Q: The target is a bacterial DUF7716 domain-containing protein.

Target sequence: MNSANFKHKIYLIEDFIQLVKQKIERSEKYDPTFFYAIYTKEDSLFLGQKILISNTVSVSDDDSEIYPEDVIAHRFSYSCSDENIQDVIDLAIQQKPNATDGELVHALNHYLEKDNFLDLN

Starting minibinder: VSRYRFLVEVTVKGVTVTIELDDVPEEEGVVSLKQPARVAGRTVSARAVFFDGEWYATVEVKRPKRPPRQLVFTATPVEEIQ

Computed backbone of the complex, before any changes:
């Protein structure tokens, strides 16, 4: 998958989690073209949910926010950063290589709500 | 392998702190994360990156349940002497 081909698309969350598990939506080296954020229409994450993957939000010195055009057009809201999902999924798979997509979504919700990682042991 | 140290000044709502990044290896465009710091009620993290032949400091100012603010500026490593 090319650096720009995975963005500006709506996924089922479990389908995007598969890309994150395979690490094909990120670069091993510093490459800003791979930076993204996750956008949702719901306050929490769940299996079967549609999510939008798009560019990051631009935040200025006065805390004003500029959203990508596709986020605005489809009326999505910010959910989490690429680092959030990457760190959660990487740690969860390290702890439990056979973790289900449901367990991975649960781990991500826990992190976003509690600002710490879920222990899947 | 050479290791570098960076001093990064961050200003948040008029409060300025210096964040130190150390143990940054020379041979990679390496992201180095330091223990997050608190500045003016915000959590701040910083890292050094090597990109297009130059070092940069990237700073992330986290906000509760909001997209983070990101700052980038050029950085010069400080030589480590014991």
């Amino acid at each position: 998958m090319n650096s720009a081909n995975f963005k500006h698309k709506i996924y089922l969350i479990e389908d995007f989690i598969q890309l994150v598990k395979q690490k094909i939506e990120r670069s091993e080296k510093y490459d800003p073209t791979f930076f993204y954020a996750i956008y949702t229409k719901e306050d929490s994450l769940f299996l079967g949910q549609k999510i939008l993957i798009s560019n990051t939000v631009s935040v200025s010195d006065d805390d004003s926010e500029i959203y990508p055009e596709d986020v605005i057009a489809h009326r999505f809201s910010y959910s989490c950063s690429d680092e959030n999902i990457q760190d959660v999924i990487d740690l969860a798979i390290q702890q439990k290589p056979n973790a289900t997509d449901g367990e991975l979504v649960h781990a991500l919700n826990h992190y976003l709500e509690k600002d710490n990682f879920l222990d899947l042991n | 392998v050479s290791r570098y140290r960076f001093l990064v000044e961050v200003t948040v709502k008029g409060v300025t702190v210096t964040i130190e990044l150390d143990d940054v290896p020379e041979e990679e465009g390496v992201v180095s994360l330091k223990q997050p710091a608190r500045v003016a009620g915000r959590t701040v993290s910083a890292r050094a990156v090597f990109f297009d032949g130059e070092w940069y400091a990237t700073v992330e100012v986290k906000r509760p349940k909001r997209p983070p603010r990101q700052l980038v500026f050029t950085a010069t490593p400080v030589e480590e002497i014991q």

A: All structures and binding effects described here are computational predictions, not laboratory measurements.

Q: What does F51W+P67S do to the binder?

A: Binder Phe51 rests on target Tyr30 and Pro32, while loop residue Pro67 lies against target Val57, Glu65 and Tyr78. The pair is predicted to impair binding severely, and the binder can no longer be placed reliably. Tryptophan may be too bulky, or serine may lack proline's rigidity and nonpolar surface.

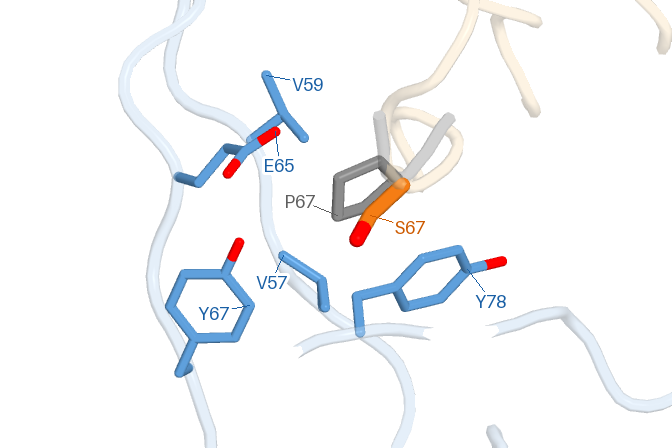
P67S beside target Val57, Glu65 and Tyr78, with the old side chain gray, the new one orange and target residues blue. The close-ups each come from a single predicted structure, whose polar contacts are dashed; only those that persist from model to model count as bonds in the text.

Q: How about K65F+R66M?

A: In the same binder loop, Lys65 grazes target Leu112 and Arg66 forms a salt bridge with target Glu65. Predicted affinity is far lower, with no dependable binding mode. Removing two positive charges plausibly weakens attraction to this acidic surface.

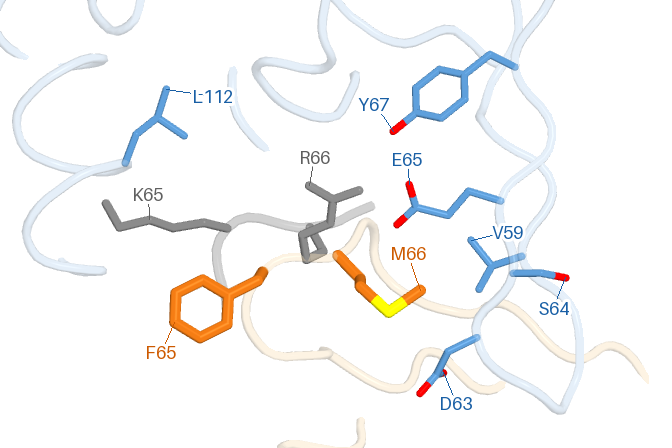
K65F+R66M laid onto the earlier pose, near target Glu65, Tyr67 and Leu112.

Q: And R66Q+P67K?

A: Binder Arg66 pairs with target Glu65, and Pro67 nestles against target Val57, Glu65 and Tyr78. This design underperforms badly in silico, and its placement is uncertain. The loop keeps its net charge, which suggests that charge alone is not enough.

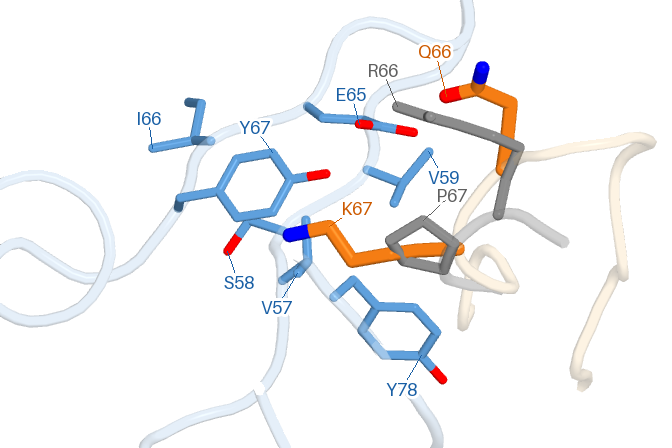
R66Q+P67K superimposed on the earlier pose, with target Val57, Glu65 and Tyr78.

Q: What happens with R66W+P67E?

A: The same salt bridge and proline contacts are involved. The edits are predicted to be very damaging, and no convincing complex emerges. A glutamate near target Glu65 could add repulsion to the loss of the arginine.

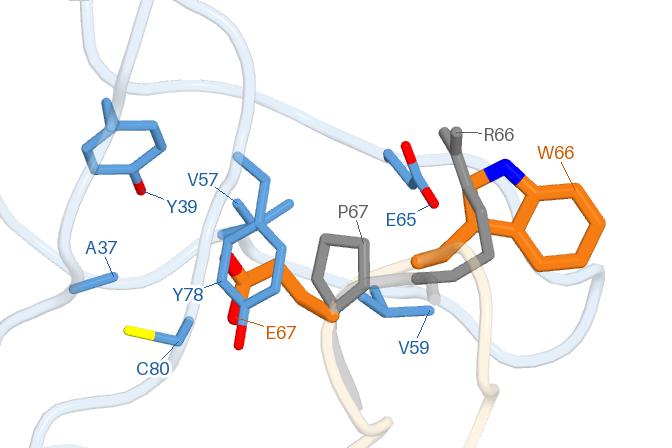
R66W+P67E laid onto the earlier pose, among target Val57, Val59, Glu65 and Tyr78.

Q: What about V49I+R63H?

A: Binder Val49, on the fourth strand, touches target Tyr30, and loop residue Arg63 bridges to target Glu65. Predicted affinity is much lower, and the new contacts are unresolved. Histidine is shorter than arginine and mostly neutral, so it probably loses the bridge, though isoleucine's extra bulk could also matter.

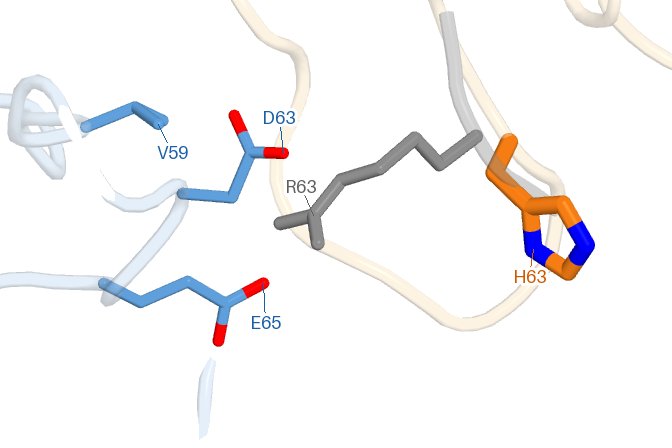
R63H with target Val59, Asp63 and Glu65.

Q: How does F51I+R69D fare?

A: Binder Phe51 meets target Tyr30 and Pro32. Arg69, on the binder's sixth strand, lies along target Val59, Ser60 and Asp61, forming a salt bridge with the aspartate. The design greatly underperforms in silico and has no trustworthy orientation. Reversing the charge likely turns attraction into repulsion, and an aromatic ring disappears too.

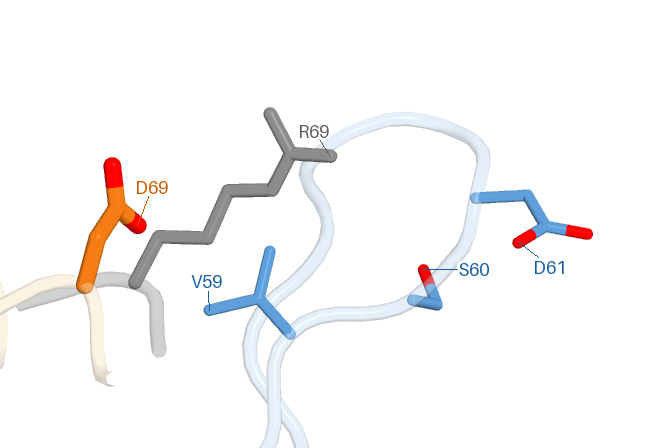
R69D beside target Val59, Ser60 and Asp61.

Q: And F51Q+R63Q?

A: These edits replace the binder's ring on target Tyr30 and Pro32 and one of its bridges to target Glu65. They are predicted to impair binding heavily, leaving the interface undefined. Glutamine can form hydrogen bonds, but presumably cannot stand in for the aromatic surface, the charge, or both.

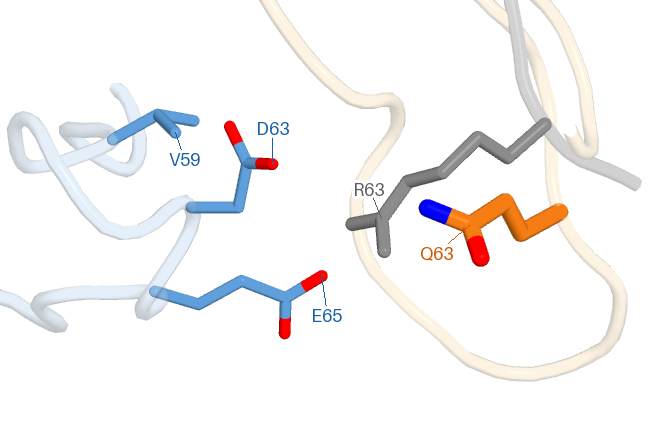
R63Q near target Val59, Asp63 and Glu65.

Q: What does K34A+V39A do?

A: Neither binder Lys34, in a loop, nor Val39, on the third strand, contacts the target consistently. Predicted affinity is far higher, and this design replaces the start as the parent sequence. The alanines make no lasting contact either. Elsewhere, binder Val31 gains contact with target Tyr30, binder Val49 and Tyr56 reach target Pro32, and binder Phe51 leaves Tyr30. The binder may sit differently, but the contacts do not reveal why or which edit is responsible.

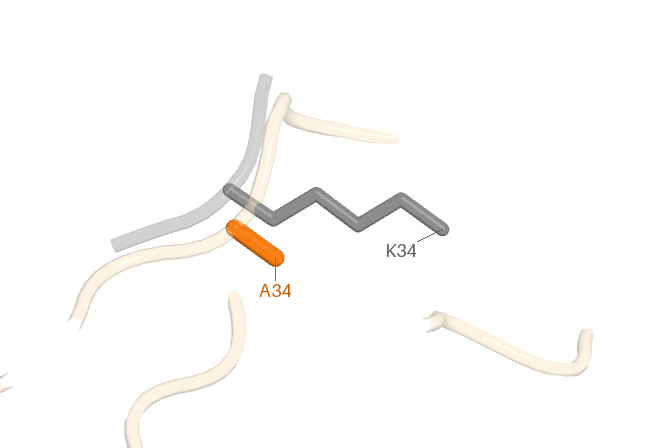
K34A with the old binder laid onto the new pose and no target residue near enough to draw.

Q: From that parent sequence, what about R42N+R63I?

A: Binder Arg42, on the fourth strand, bridges to target Asp63. Binder Arg63 now pairs with both target Asp63 and Glu65 and also leans on target Val59. The edits are predicted to be highly damaging, with no reliable docking. Two neutral replacements probably leave those acids short of partners.

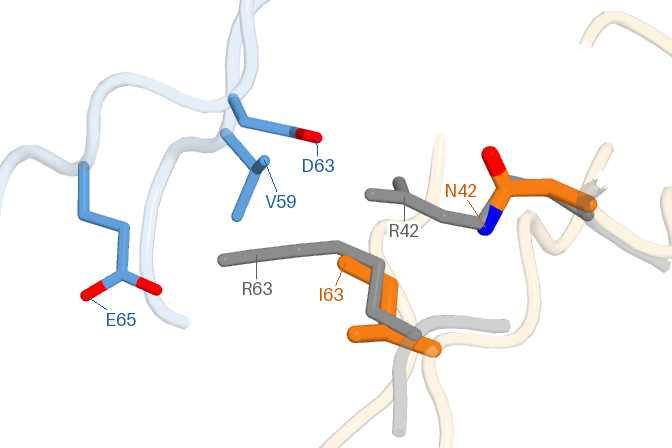
R42N+R63I overlaid on the earlier pose, with target Val59, Asp63 and Glu65.

Q: How about E28P+P67L?

A: Binder loop residue Glu28 brushes target Lys29, and Pro67 sits against target Val57 and Tyr78. Predicted affinity is far lower, and the binding geometry is unclear. Leucine is nonpolar too, so the cause may be altered backbone shape, as one loop gains a proline and another loses one.

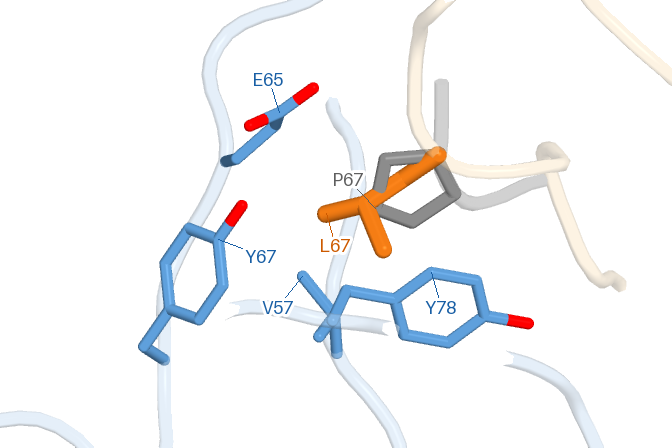
P67L beside target Val57, Glu65 and Tyr78.

Q: What comes of L7P+Y56H?

A: Binder Leu7, on the first strand, has no regular target contact, while Tyr56, on the fifth, covers target Pro32 and Thr33. The design underperforms in silico. His56 retains only Pro32, which binder Thr58 stops touching. Binder Arg63 shifts its packing from target Val59 and Glu65 to Asp63, and binder Pro67 picks up Val59. The smaller ring may cover less surface, and proline may disturb its strand.

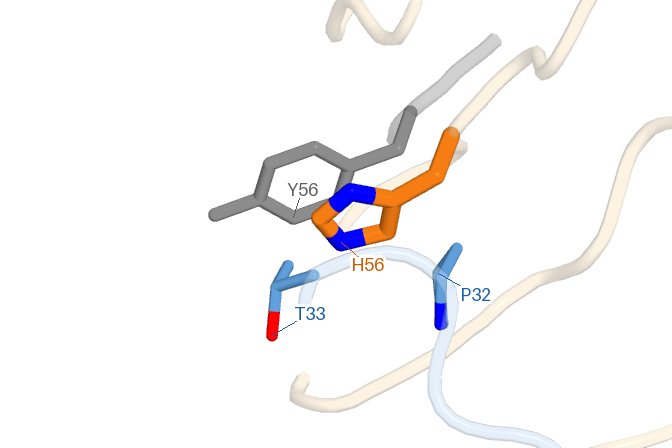
Y56H with target Pro32 and Thr33.

Q: And T11D+G29M?

A: Thr11, on the binder's first strand, skims target Asp61, and loop residue Gly29 lightly meets target Lys29 and Tyr30. The pair is predicted to impair binding. Asp11 has no stable partner, while Met29 lies against Lys29. Binder Val31, Val49 and Phe51 lose contact with target Tyr30, Pro32 and Asp31, respectively, although binder Arg63 and Pro67 gain packing against target Asp63 and Val59. Methionine may nudge the neighboring surfaces apart, or aspartate may repel Asp61.

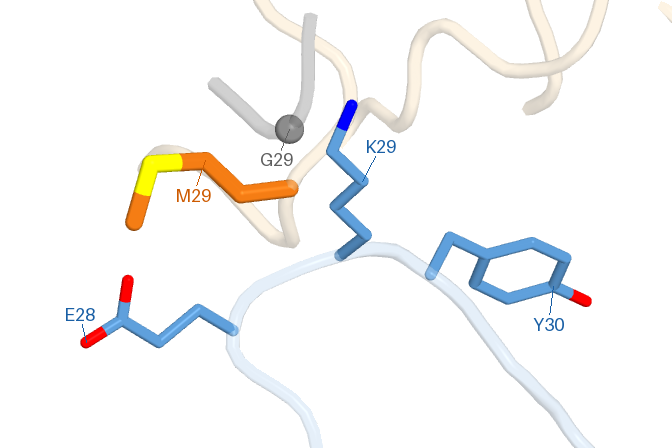
G29M near target Glu28, Lys29 and Tyr30.

Q: What about K13R+F51R?

A: Binder loop residue Lys13 bridges to target Asp63, and Phe51 rests on target Asp31 and Pro32. Predicted affinity is lower. Arg13 hardly reaches Asp63, while Arg51 lies on target Tyr30 and hydrogen-bonds to its backbone. Binder Val31 loses Tyr30, and binder Val49 and Tyr56 lose Pro32. The new bond seemingly fails to repay the lost bridge and nonpolar contacts.

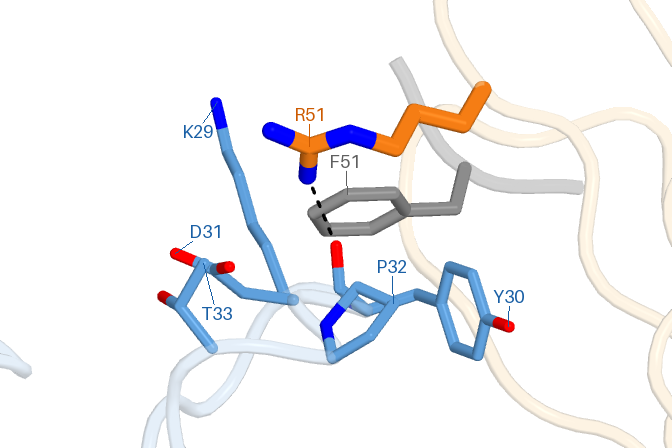
F51R among target Tyr30, Asp31 and Pro32.

Q: How does F51W+Y56G compare?

A: Binder Phe51 touches target Asp31 and Pro32, and Tyr56 touches target Pro32 and Thr33. The design underperforms the parent sequence in silico. Trp51 moves to target Lys29, and Gly56 makes no persistent contact. Binder Thr58 gains a hydrogen bond to target Tyr30 but, like Val49, loses Pro32, and binder Arg69 loses its bond to the backbone of target Val59. A larger ring at one position apparently cannot make up for removing the other.

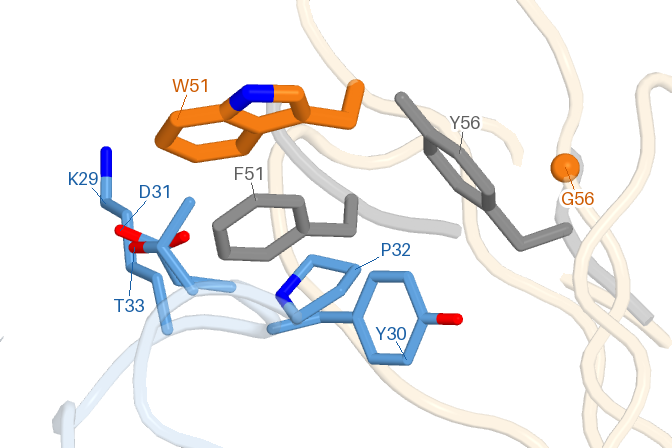
F51W+Y56G with target Lys29, Tyr30, Asp31, Pro32 and Thr33.

Q: What does P36K+P68A do?

A: Binder Pro36, on the third strand, has no consistent target contact, and loop residue Pro68 only grazes target Val57, Val59 and Tyr78. The pair is predicted to improve binding and joins the parent sequence. Lys36 finds no steady partner, and Ala68 just brushes the two valines. Binder Gly29 gains a backbone-to-backbone hydrogen bond with target Tyr30, and binder Phe51 and Thr58 close against that tyrosine. In exchange, binder Val49 and Phe51 leave target Pro32, and Phe51 also leaves target Asp31. Removing a proline may allow a closer fit around Tyr30, but neither edit can be credited alone.

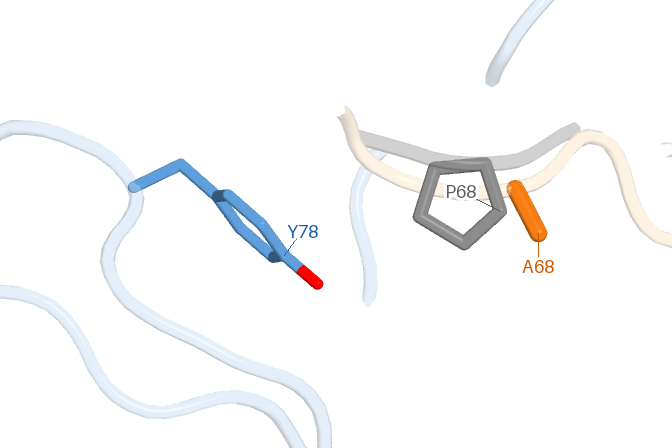
P68A with target Tyr78.

Q: On that background, what about K65R+R69K?

A: Binder Lys65 now hydrogen-bonds to the backbone of target Leu112, while Arg69 runs along target Val59, Ser60 and Asp61 and bridges to Asp61. Predicted affinity is much lower. Arg65 holds no steady contact. Lys69 touches Val59, bonds to the backbone of Ser60 and Asp61, and bridges to target Asp63 instead. Binder Lys13 loses its bridge to Asp63, binder Arg63 its packing there, and binder Arg66 its hydrogen bond to target Tyr67. Charge is unchanged, so side-chain reach and shape seem to matter.

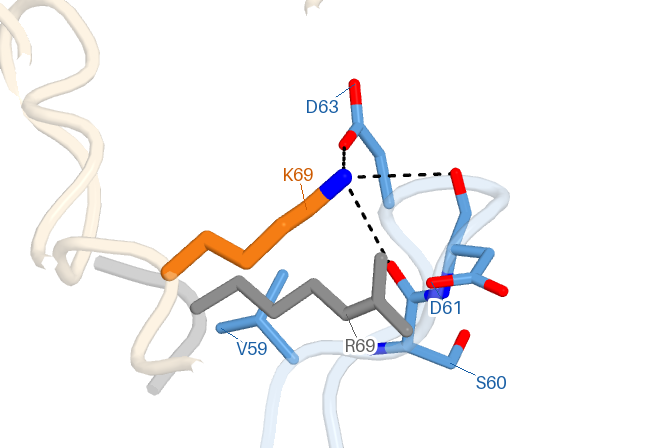
R69K beside target Val59, Ser60, Asp61 and Asp63.

Q: And K13R+P67Y?

A: Binder Lys13 makes a backbone hydrogen bond with target Asp61 and a salt bridge with target Asp63. Binder Pro67 fits against target Val57, Val59, Glu65 and Tyr78. The edits are predicted to be severely damaging, and no credible arrangement remains. Tyrosine may crowd the proline's site or loosen the loop, and arginine may again pair poorly with Asp63.

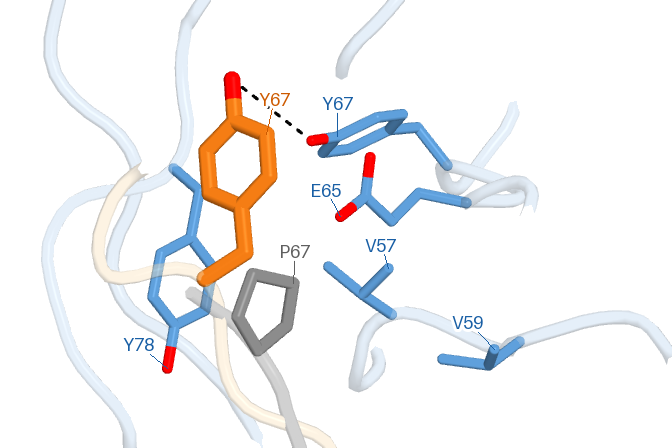
P67Y among target Val57, Val59, Glu65 and Tyr78.

Q: Which design is best overall?

A: It carries K34A+P36K+V39A+P68A, with a confidently modelled interface and far higher predicted affinity than the start.

Its sequence: VSRYRFLVEVTVKGVTVTIELDDVPEEEGVVSLAQKARAAGRTVSARAVFFDGEWYATVEVKRPKRPARQLVFTATPVEEIQ

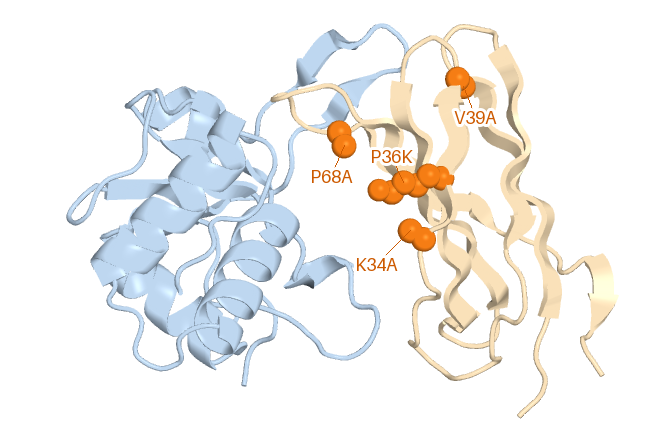
The whole final complex, with the target pale blue, the binder pale orange and side chains that differ from the start as orange spheres.

Q: What does this target want from a binder?

A: The predictions favor well-placed positive side chains along the target's acidic stretch: binder Arg69 for target Asp61, binder Lys13, Arg42 and Arg63 for target Asp63, and binder Arg63 and Arg66 for target Glu65. Binder Lys65 also bonds to the backbone of target Leu112, and binder Arg47 pairs with target Glu83, although binder Glu60 keeps a like charge near that acid.

They also favor two snug nonpolar patches. A compact proline at binder position 67 meets target Val57, Val59 and Tyr78. Binder Val31, Val49, Thr58 and the aromatic Phe51 surround target Tyr30, with binder Gly29 bonding to its backbone.

The predictions disfavor neutralizing or reversing the positive interface charges, swapping lysine and arginine there, and replacing binder Pro67, Phe51 or Tyr56. Every design pairs two edits, so these single-position preferences remain inferences. Both predicted gains come from positions with little or no target contact, which suggests keeping the main interface side chains and exploring the framework that holds them.